# Shaping a nanobody against a Moraxella DUF2147 domain-containing protein

Target, a DUF2147 domain-containing protein from Moraxella: MRLMTKFIAATAGLTLASMAFAADPIVGNWQMSENGQPKAVVKITESGGKFSGVVISGQTEKAKQYVGKTVILNAENLGGGKYKGKAKDPRWGIIPAVNADITLNGNKLTLKTLKGSQVLTRK

Starting nanobody, numbered sequentially along the chain: EVQLVESGGGLVQPGGSLTLSCAASGFTVSDGDFAWYRQAPGKKRELVAFIFTGDNRGYMDSVKGRFTISRDNAKNSVYLQMNSLRAEDTAVYYCAASRDPTGKTSWGQGTLVTVSS

The predicted pose of the binder on its target:
């Protein structure tokens, strides 16, 4: 009675949920710097198999104004430490998010767009 | 105060060319990002082209190869060269700028482009 009921519910729910716990190495907090100066911390999270990045803190007064802004949008894992999505610097204002090529190598994350490259380091 | 003034709109036949100008005052164009937007009657305003401070550029797919955005720092102006114009390019064209890390934007009043026989 209990074993058979638990087995059916556990097999359908728990086994699949356990496999969903494997975190992609891009997930976490990343220090964004410009010209060697710390600017902002970006938190990358996963939802529905895609990744987004949000500014969660700023080391400068200007960067603090961007806390809560999404700066990486709908990134997808392509394998081999490569991701593709869109990125928007909040300072762009009138320019929408653009295609971004993202490379993860250890504790470094390189974000390439039409504007240029940004390097983030894992916190 | 930042002001953007568009000019160069008008009536042109299909296949023709126009150059739109966006004269800026109140800041130096080399310090800002610029975009051209357009709005056809009854349509939403849409991005046409943009240029970053480093002169990297982007275009919507339907205008690639026909339109060119450029910057002239000496004249403190941004341009949109429009070639091979089509009826679907008929719209009011707006220049927009974003400068300052706050992302503050400025918009011009627009210039009408009509592509018709």
């Amino acid at each position: 009675m209990r074993l058979m009921t638990k087995f059916i519910a556990a097999t359908a729910g728990l086994t699949l949920a356990s496999m969903a716990f494997a975190a992609d190495p891009i997930v976490g907090n990343w220090q964004m710097s410009e010209n060697g100066q710390p600017k902002a911390v970006v938190k990358i999270t996963e939802s529905g198999g895609k990744f987004s990045g949000v500014v969660i803190s700023g080391q400068t007064e200007k960067a603090k104004q961007y806390v809560g802004k999404t700066v990486i949008l709908n990134a997808e894992n392509l394998g081999g430490g490569k991701y593709k999505g869109k990125a928007k610097d909040p300072r762009w204002g009138i320019i929408p998010a653009v295609n971004a090529d993202i490379t993860l190598n250890g504790n470094k994350l390189t974000l390439k767009t039409l504007k240029g490259s940004q390097v983030l380091t894992r916190k | 105060e930042v002001q953007l003034v568009e000019s160069g709109g008008g009536l042109v036949q299909p296949g023709g060319s126009l150059t739109l100008s966006c004269a800026a005052s109140g800041f130096t164009v080399s310090d800002g990002d610029f975009a051209w937007y357009r709005q056809a009657p009854g349509k939403k305003r849409e991005l046409v082209a943009f240029i970053f401070t480093g002169d990297n550029r982007g275009y919507m797919d339907s205008v690639k190869g026909r339109f060119t955005i450029s910057r002239d720092n000496a004249k403190n102006s941004v341009y949109l060269q429009m070639n091979s114009l089509r009826a679907e390019d008929t719209a009011v064209y707006y220049c927009a700028a974003s400068r300052d890390p706050t992302g503050k934007t400025s918009w011009g009043q627009g210039t009408l482009v009509t592509v018709s026989s």

All structures and binding changes here are computed predictions, not measurements.

## Around the target's Ile94 and Ile95

Binder Ala35 and Ala97 graze target Ile94, and binder Ile51 grazes target Ile95. What do A35V, I51Y and A97V do together?

Prediction: The modelled interaction gets much weaker, and the start remains the working design. The candidate cannot be placed reliably. Larger side chains may disturb the nanobody's fold, but none can be singled out.

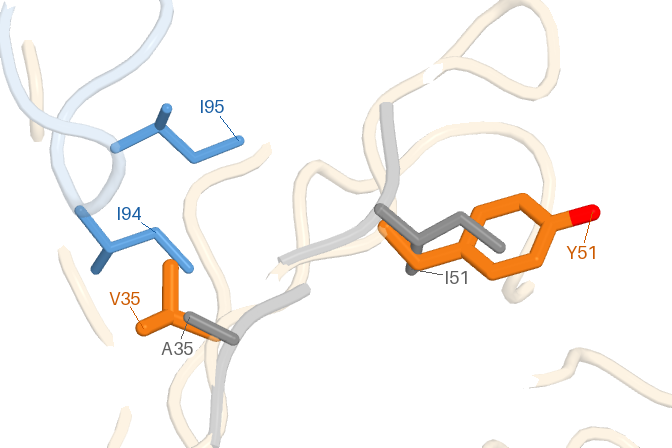
A35V and I51Y are overlaid on the earlier pose, with old side chains gray, new ones orange, and target Ile94 and Ile95 blue. Throughout, dashed lines are the polar contacts of just the one model drawn; the text goes by what most predictions agree on, which may be fewer bonds.

Binder Gly32 has no lasting contact, Phe34 brushes target Ile94 and Ile95, and Pro101 rests against target Lys62 and Arg91. What follows from G32A, F34M and P101A?

Prediction: Expected affinity hardly moves, and none is kept. Met34 brushes only Ile94. Ala101 retains Lys62 and trades Arg91 for a backbone hydrogen bond to target Tyr66, perhaps an even exchange.

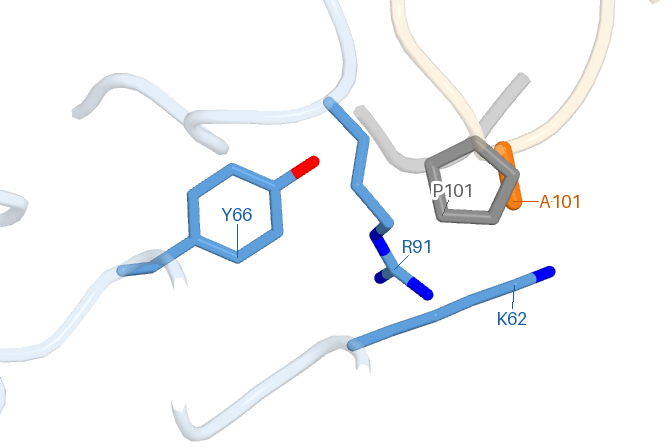
P101A is shown with target Lys62, Tyr66 and Arg91.

Binder Phe34 skims target Ile94 and Ile95, Ala96 sits against Ile94, and Gly103 grazes target Tyr66, Arg91 and Gly93. How do F34Y, A96I and G103T fare?

Prediction: The modelled interaction is about as strong, so the working design stands. Ile96 still meets Ile94, Tyr34 skims Ile95, and Thr103 has no stable partner. Binder Asp100 gains a salt bridge to target Lys62 while binder Thr53 and Thr102 lose hydrogen bonds, so gains and losses may cancel.

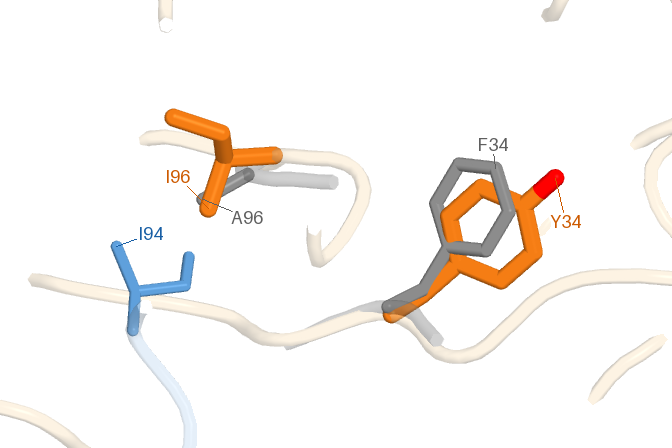
A96I and F34Y appear beside target Ile94.

## The backbone of target Leu114 and Lys115

Binder Gly54, in CDR2, makes no consistent target contact. What does G54N do?

Prediction: It is expected to enhance affinity and is carried forward. Asn54 hydrogen-bonds to the backbone of target Leu114 and Lys115, so its small amide probably anchors this loop. Elsewhere, binder Asp100 gains a salt bridge to Lys115 and binder Trp107 meets target Ile94, although binder Thr102 loses its bond to target Tyr66.

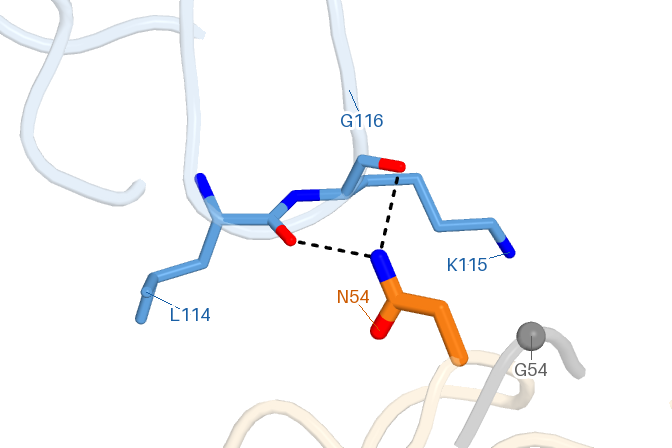
G54N is shown with target Leu114, Lys115 and Gly116.

With binder Asn54 bonded to that backbone, what is the effect of N54W?

Prediction: The modelled interaction gets far weaker, and Asn54 stays. Trp54 finds no lasting contact, and the recent Asp100 and Trp107 contacts vanish. The bulky ring apparently cannot reproduce the amide's hydrogen bonding.

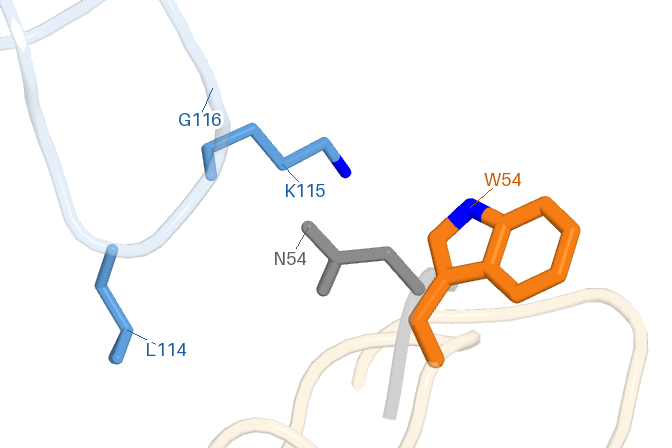
N54W appears with target Leu114, Lys115 and Gly116.

## Target Trp92 and the surrounding binder loops

Binder Ser98, in CDR3, hydrogen-bonds to the backbone of target Trp92 and leans on target Ile94. How does S98V compare?

Prediction: The modelled interaction gets stronger, and Val98 joins the working design. It nestles against Trp92 and Ile94, while binder Tyr37 and Phe50 gain packing with target Ile94 and Pro96, respectively. Covering this nonpolar patch seems worth more than the lost hydrogen bond.

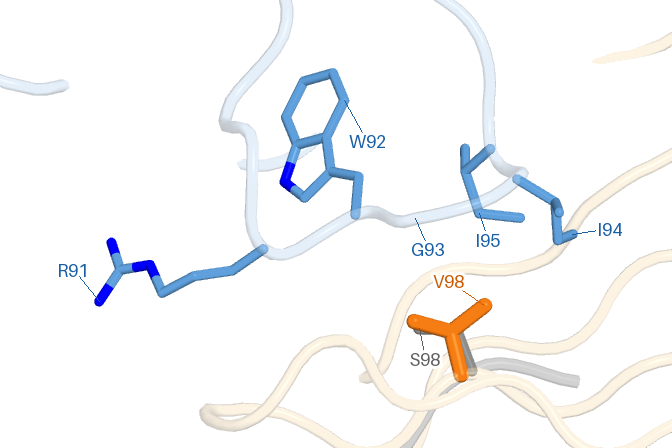
S98V is shown with target Arg91, Trp92, Gly93, Ile94 and Ile95.

Binder Thr28, Asp55 and Arg99, one in each CDR, lack stable target contacts. What comes of T28S, D55G and R99D?

Prediction: Expected affinity is essentially unchanged, and the candidate is set aside. The new residues do not engage the target either, which probably explains it.

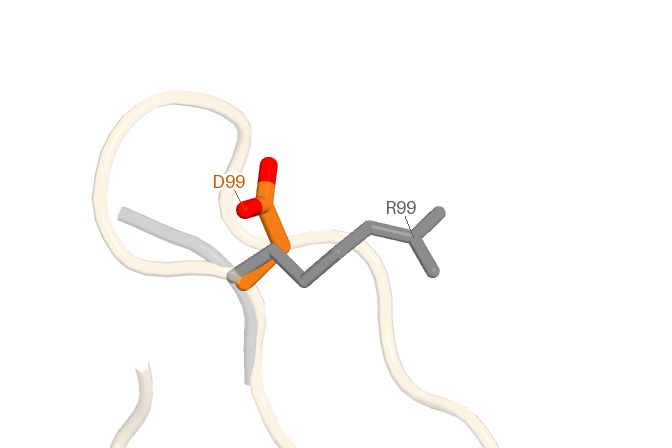
R99D is shown, with no target residue near enough to draw.

What about R99D alone, at that unengaged CDR3 position?

Prediction: The modelled interaction holds about level, and binder Arg99 remains. Asp99 finds no partner, suggesting that charge matters little here.

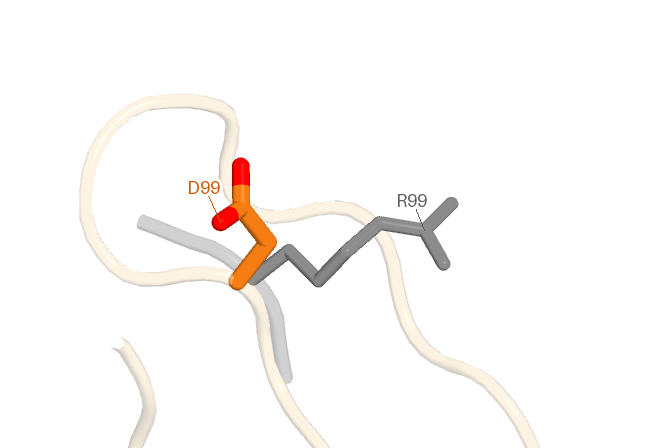
The single substitution R99D has no target residue within drawing range.

Binder Asp33 lies against target Ile95 and forms a salt bridge with Lys115, while binder Phe52 contacts target Trp92, Ile95, Leu114 and Lys115. Binder Gly103 skims target Arg91 and Gly93. What do D33F, F52Y and G103A bring?

Prediction: They are expected to reduce affinity sharply and are dropped. No dependable binding arrangement emerges. Losing the charge pair or pushing a hydroxyl into nonpolar surroundings could be responsible, but the effects are not separated.

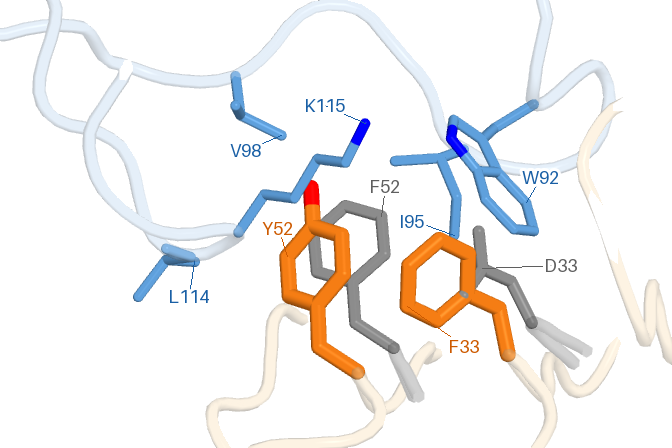
F52Y and D33F appear with target Trp92, Ile95, Val98, Leu114 and Lys115.

Binder Val29 and Lys104 have no regular target partner, and Arg57 only brushes target Leu114. What happens with V29I, R57S and K104D?

Prediction: The modelled interaction gets stronger, and all three are kept. Ile29 and Asp104 remain unengaged, Ser57 still brushes Leu114, and binder Phe50 loses its packing against Leu114. These contacts do not explain the gain.

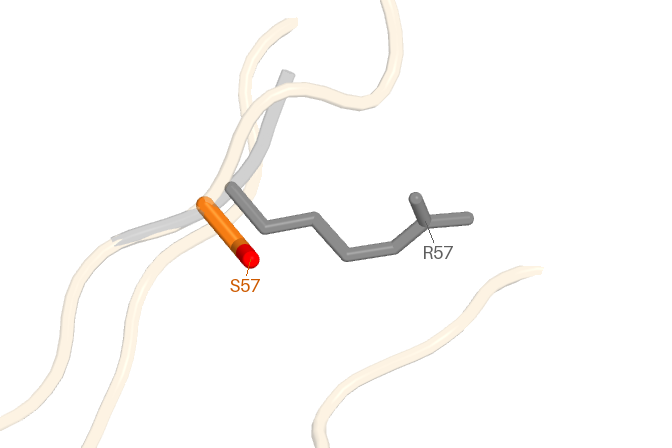
R57S is shown, with no target residue close enough to include.

## The nonpolar patch and its charged borders

Binder Phe50, in CDR2, spans target Ile95, Pro96 and Val98. What does F50V do?

Prediction: A large reduction in affinity is expected, so Phe50 stays. Val50 reaches only Ile95, which binder Val98 now also contacts. Valine is nonpolar but probably too short to cover the same surface as the ring.

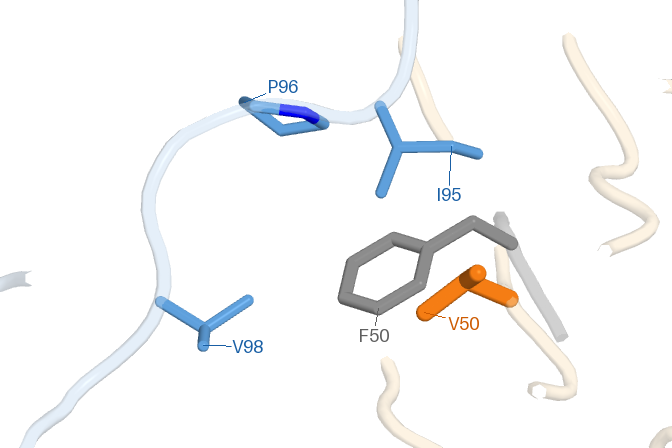
F50V appears with target Ile95, Pro96 and Val98.

Binder Gly103, in CDR3, lightly touches target Arg91. How does G103W fare?

Prediction: The modelled interaction gets much weaker, and glycine is retained. Trp103 lies against target Lys62 and Arg91, but binder Asp100 loses its salt bridge to target Lys115. Since threonine was tolerated in an earlier combination, tryptophan's bulk may be displacing the loop.

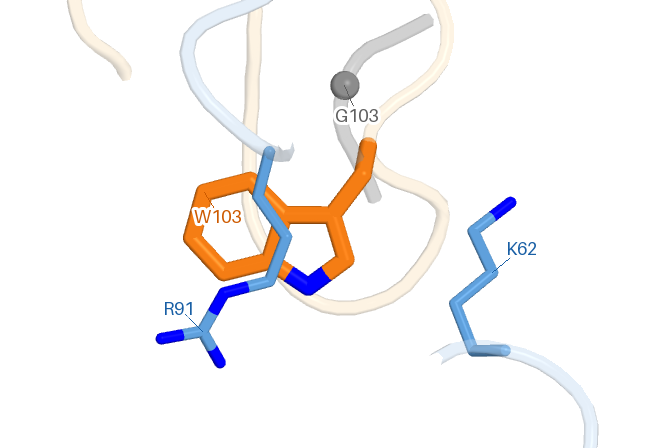
G103W is shown with target Lys62 and Arg91.

Binder Gly32, in CDR1, still lacks a lasting contact. What does G32A do by itself?

Prediction: Expected affinity stays about the same, and the substitution is not adopted. Ala32 is equally unengaged, so its methyl group seems to neither help nor hinder.

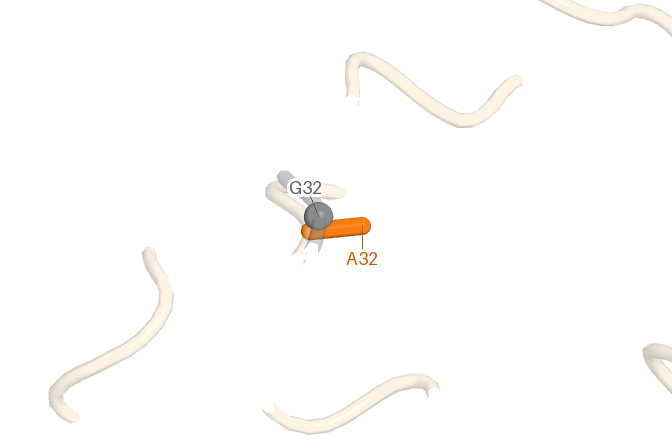
G32A appears with no target residue near enough to draw.

Binder Ser57 grazes target Leu114, binder Val98 presses against target Trp92 and Ile94, and binder Asp100 pairs with target Lys115. What results from S57R, V98S and D100E?

Prediction: The modelled interaction gets far weaker, leaving the working design unchanged. Arg57 still grazes Leu114, Glu100 keeps the salt bridge, and Ser98 hydrogen-bonds to the backbone of Trp92 and Ile94. Binder Phe50 trades target Pro96 for Leu114. A cost from losing valine's packing would fit the S98V result, though the other substitutions may contribute.

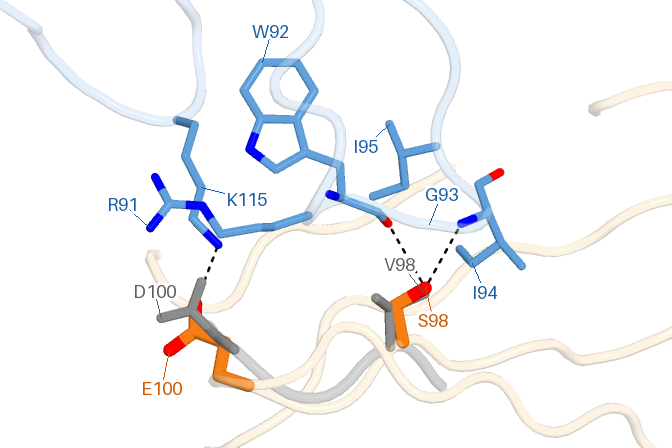
V98S and D100E are shown with target Arg91 through Ile95, and Lys115.

Binder Asp33 meets target Ile95 and Lys115, and binder Phe52 contacts both, plus target Trp92, Val98 and Leu114. Binder Thr102 makes a backbone hydrogen bond to target Lys62. What do D33W, F52D and T102I do?

Prediction: They are expected to reduce affinity greatly, and none is kept. The candidate's placement is too uncertain to assign contacts. Removing the Asp33 salt bridge and putting charge against a nonpolar patch are both plausible causes.

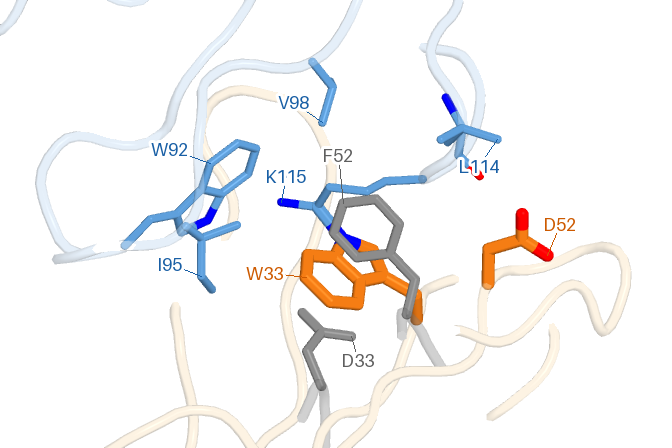
F52D and D33W appear with target Trp92, Ile95, Val98, Leu114 and Lys115.

Binder Thr53 just reaches target Lys115, Asp100 forms a salt bridge with it, and Asp55 has no stable partner. How do T53D, D55G and D100I compare?

Prediction: The modelled interaction gets stronger, and all three are adopted. Asp53 now forms a salt bridge with Lys115, Ile100 only grazes it, and Gly55 stays unengaged. Binder Val98 gains packing against target Ile95. Position 53 may place the charge better, though no substitution can be credited alone.

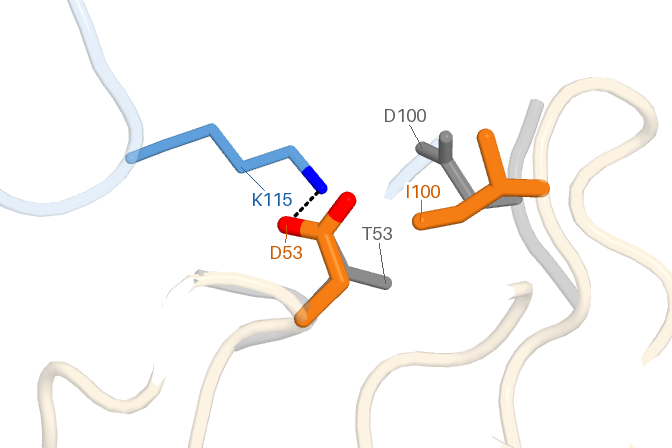
T53D and D100I are shown with target Lys115.

## The whole interface

The best design carries V29I, T53D, G54N, D55G, R57S, S98V, D100I and K104D. Its interface is confidently modelled, and its predicted interaction is far stronger than the start's.

Final sequence: EVQLVESGGGLVQPGGSLTLSCAASGFTISDGDFAWYRQAPGKKRELVAFIFDNGNSGYMDSVKGRFTISRDNAKNSVYLQMNSLRAEDTAVYYCAAVRIPTGDTSWGQGTLVTVSS

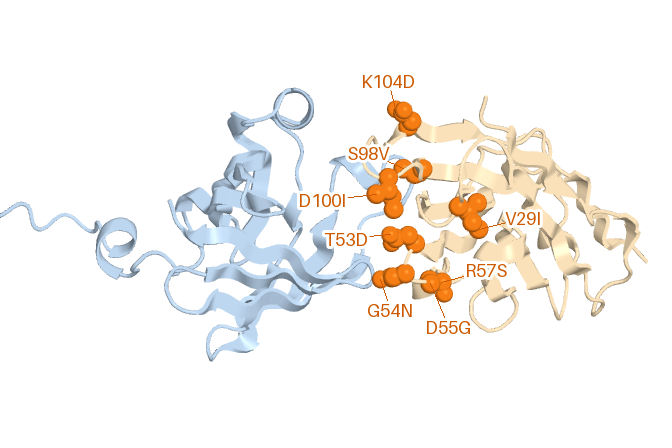
The final complex shows the target in pale blue and the binder in pale orange, with side chains that differ from the start as orange spheres.

The predictions favor nonpolar cover over target Trp92, Ile94, Ile95 and Pro96. The binder supplies aromatic rings at Phe50 and Phe52 and a compact nonpolar side chain at Val98, supported by Tyr37, Leu47 and Ala96. At target Leu114 and Lys115, they favor acidic binder residues at 33 and 53 to pair with the lysine, and small amides at 54 and 56 to bond with the backbone. Single substitutions support the choices at 50, 54 and 98, while the others rest on contacts or combined changes.

The predictions disfavor shrinking binder Phe50 and placing tryptophan at 54 or 103. Less specifically, they warn against replacing binder Asp33 and Phe52 together, or enlarging positions 35, 51 and 97 at once.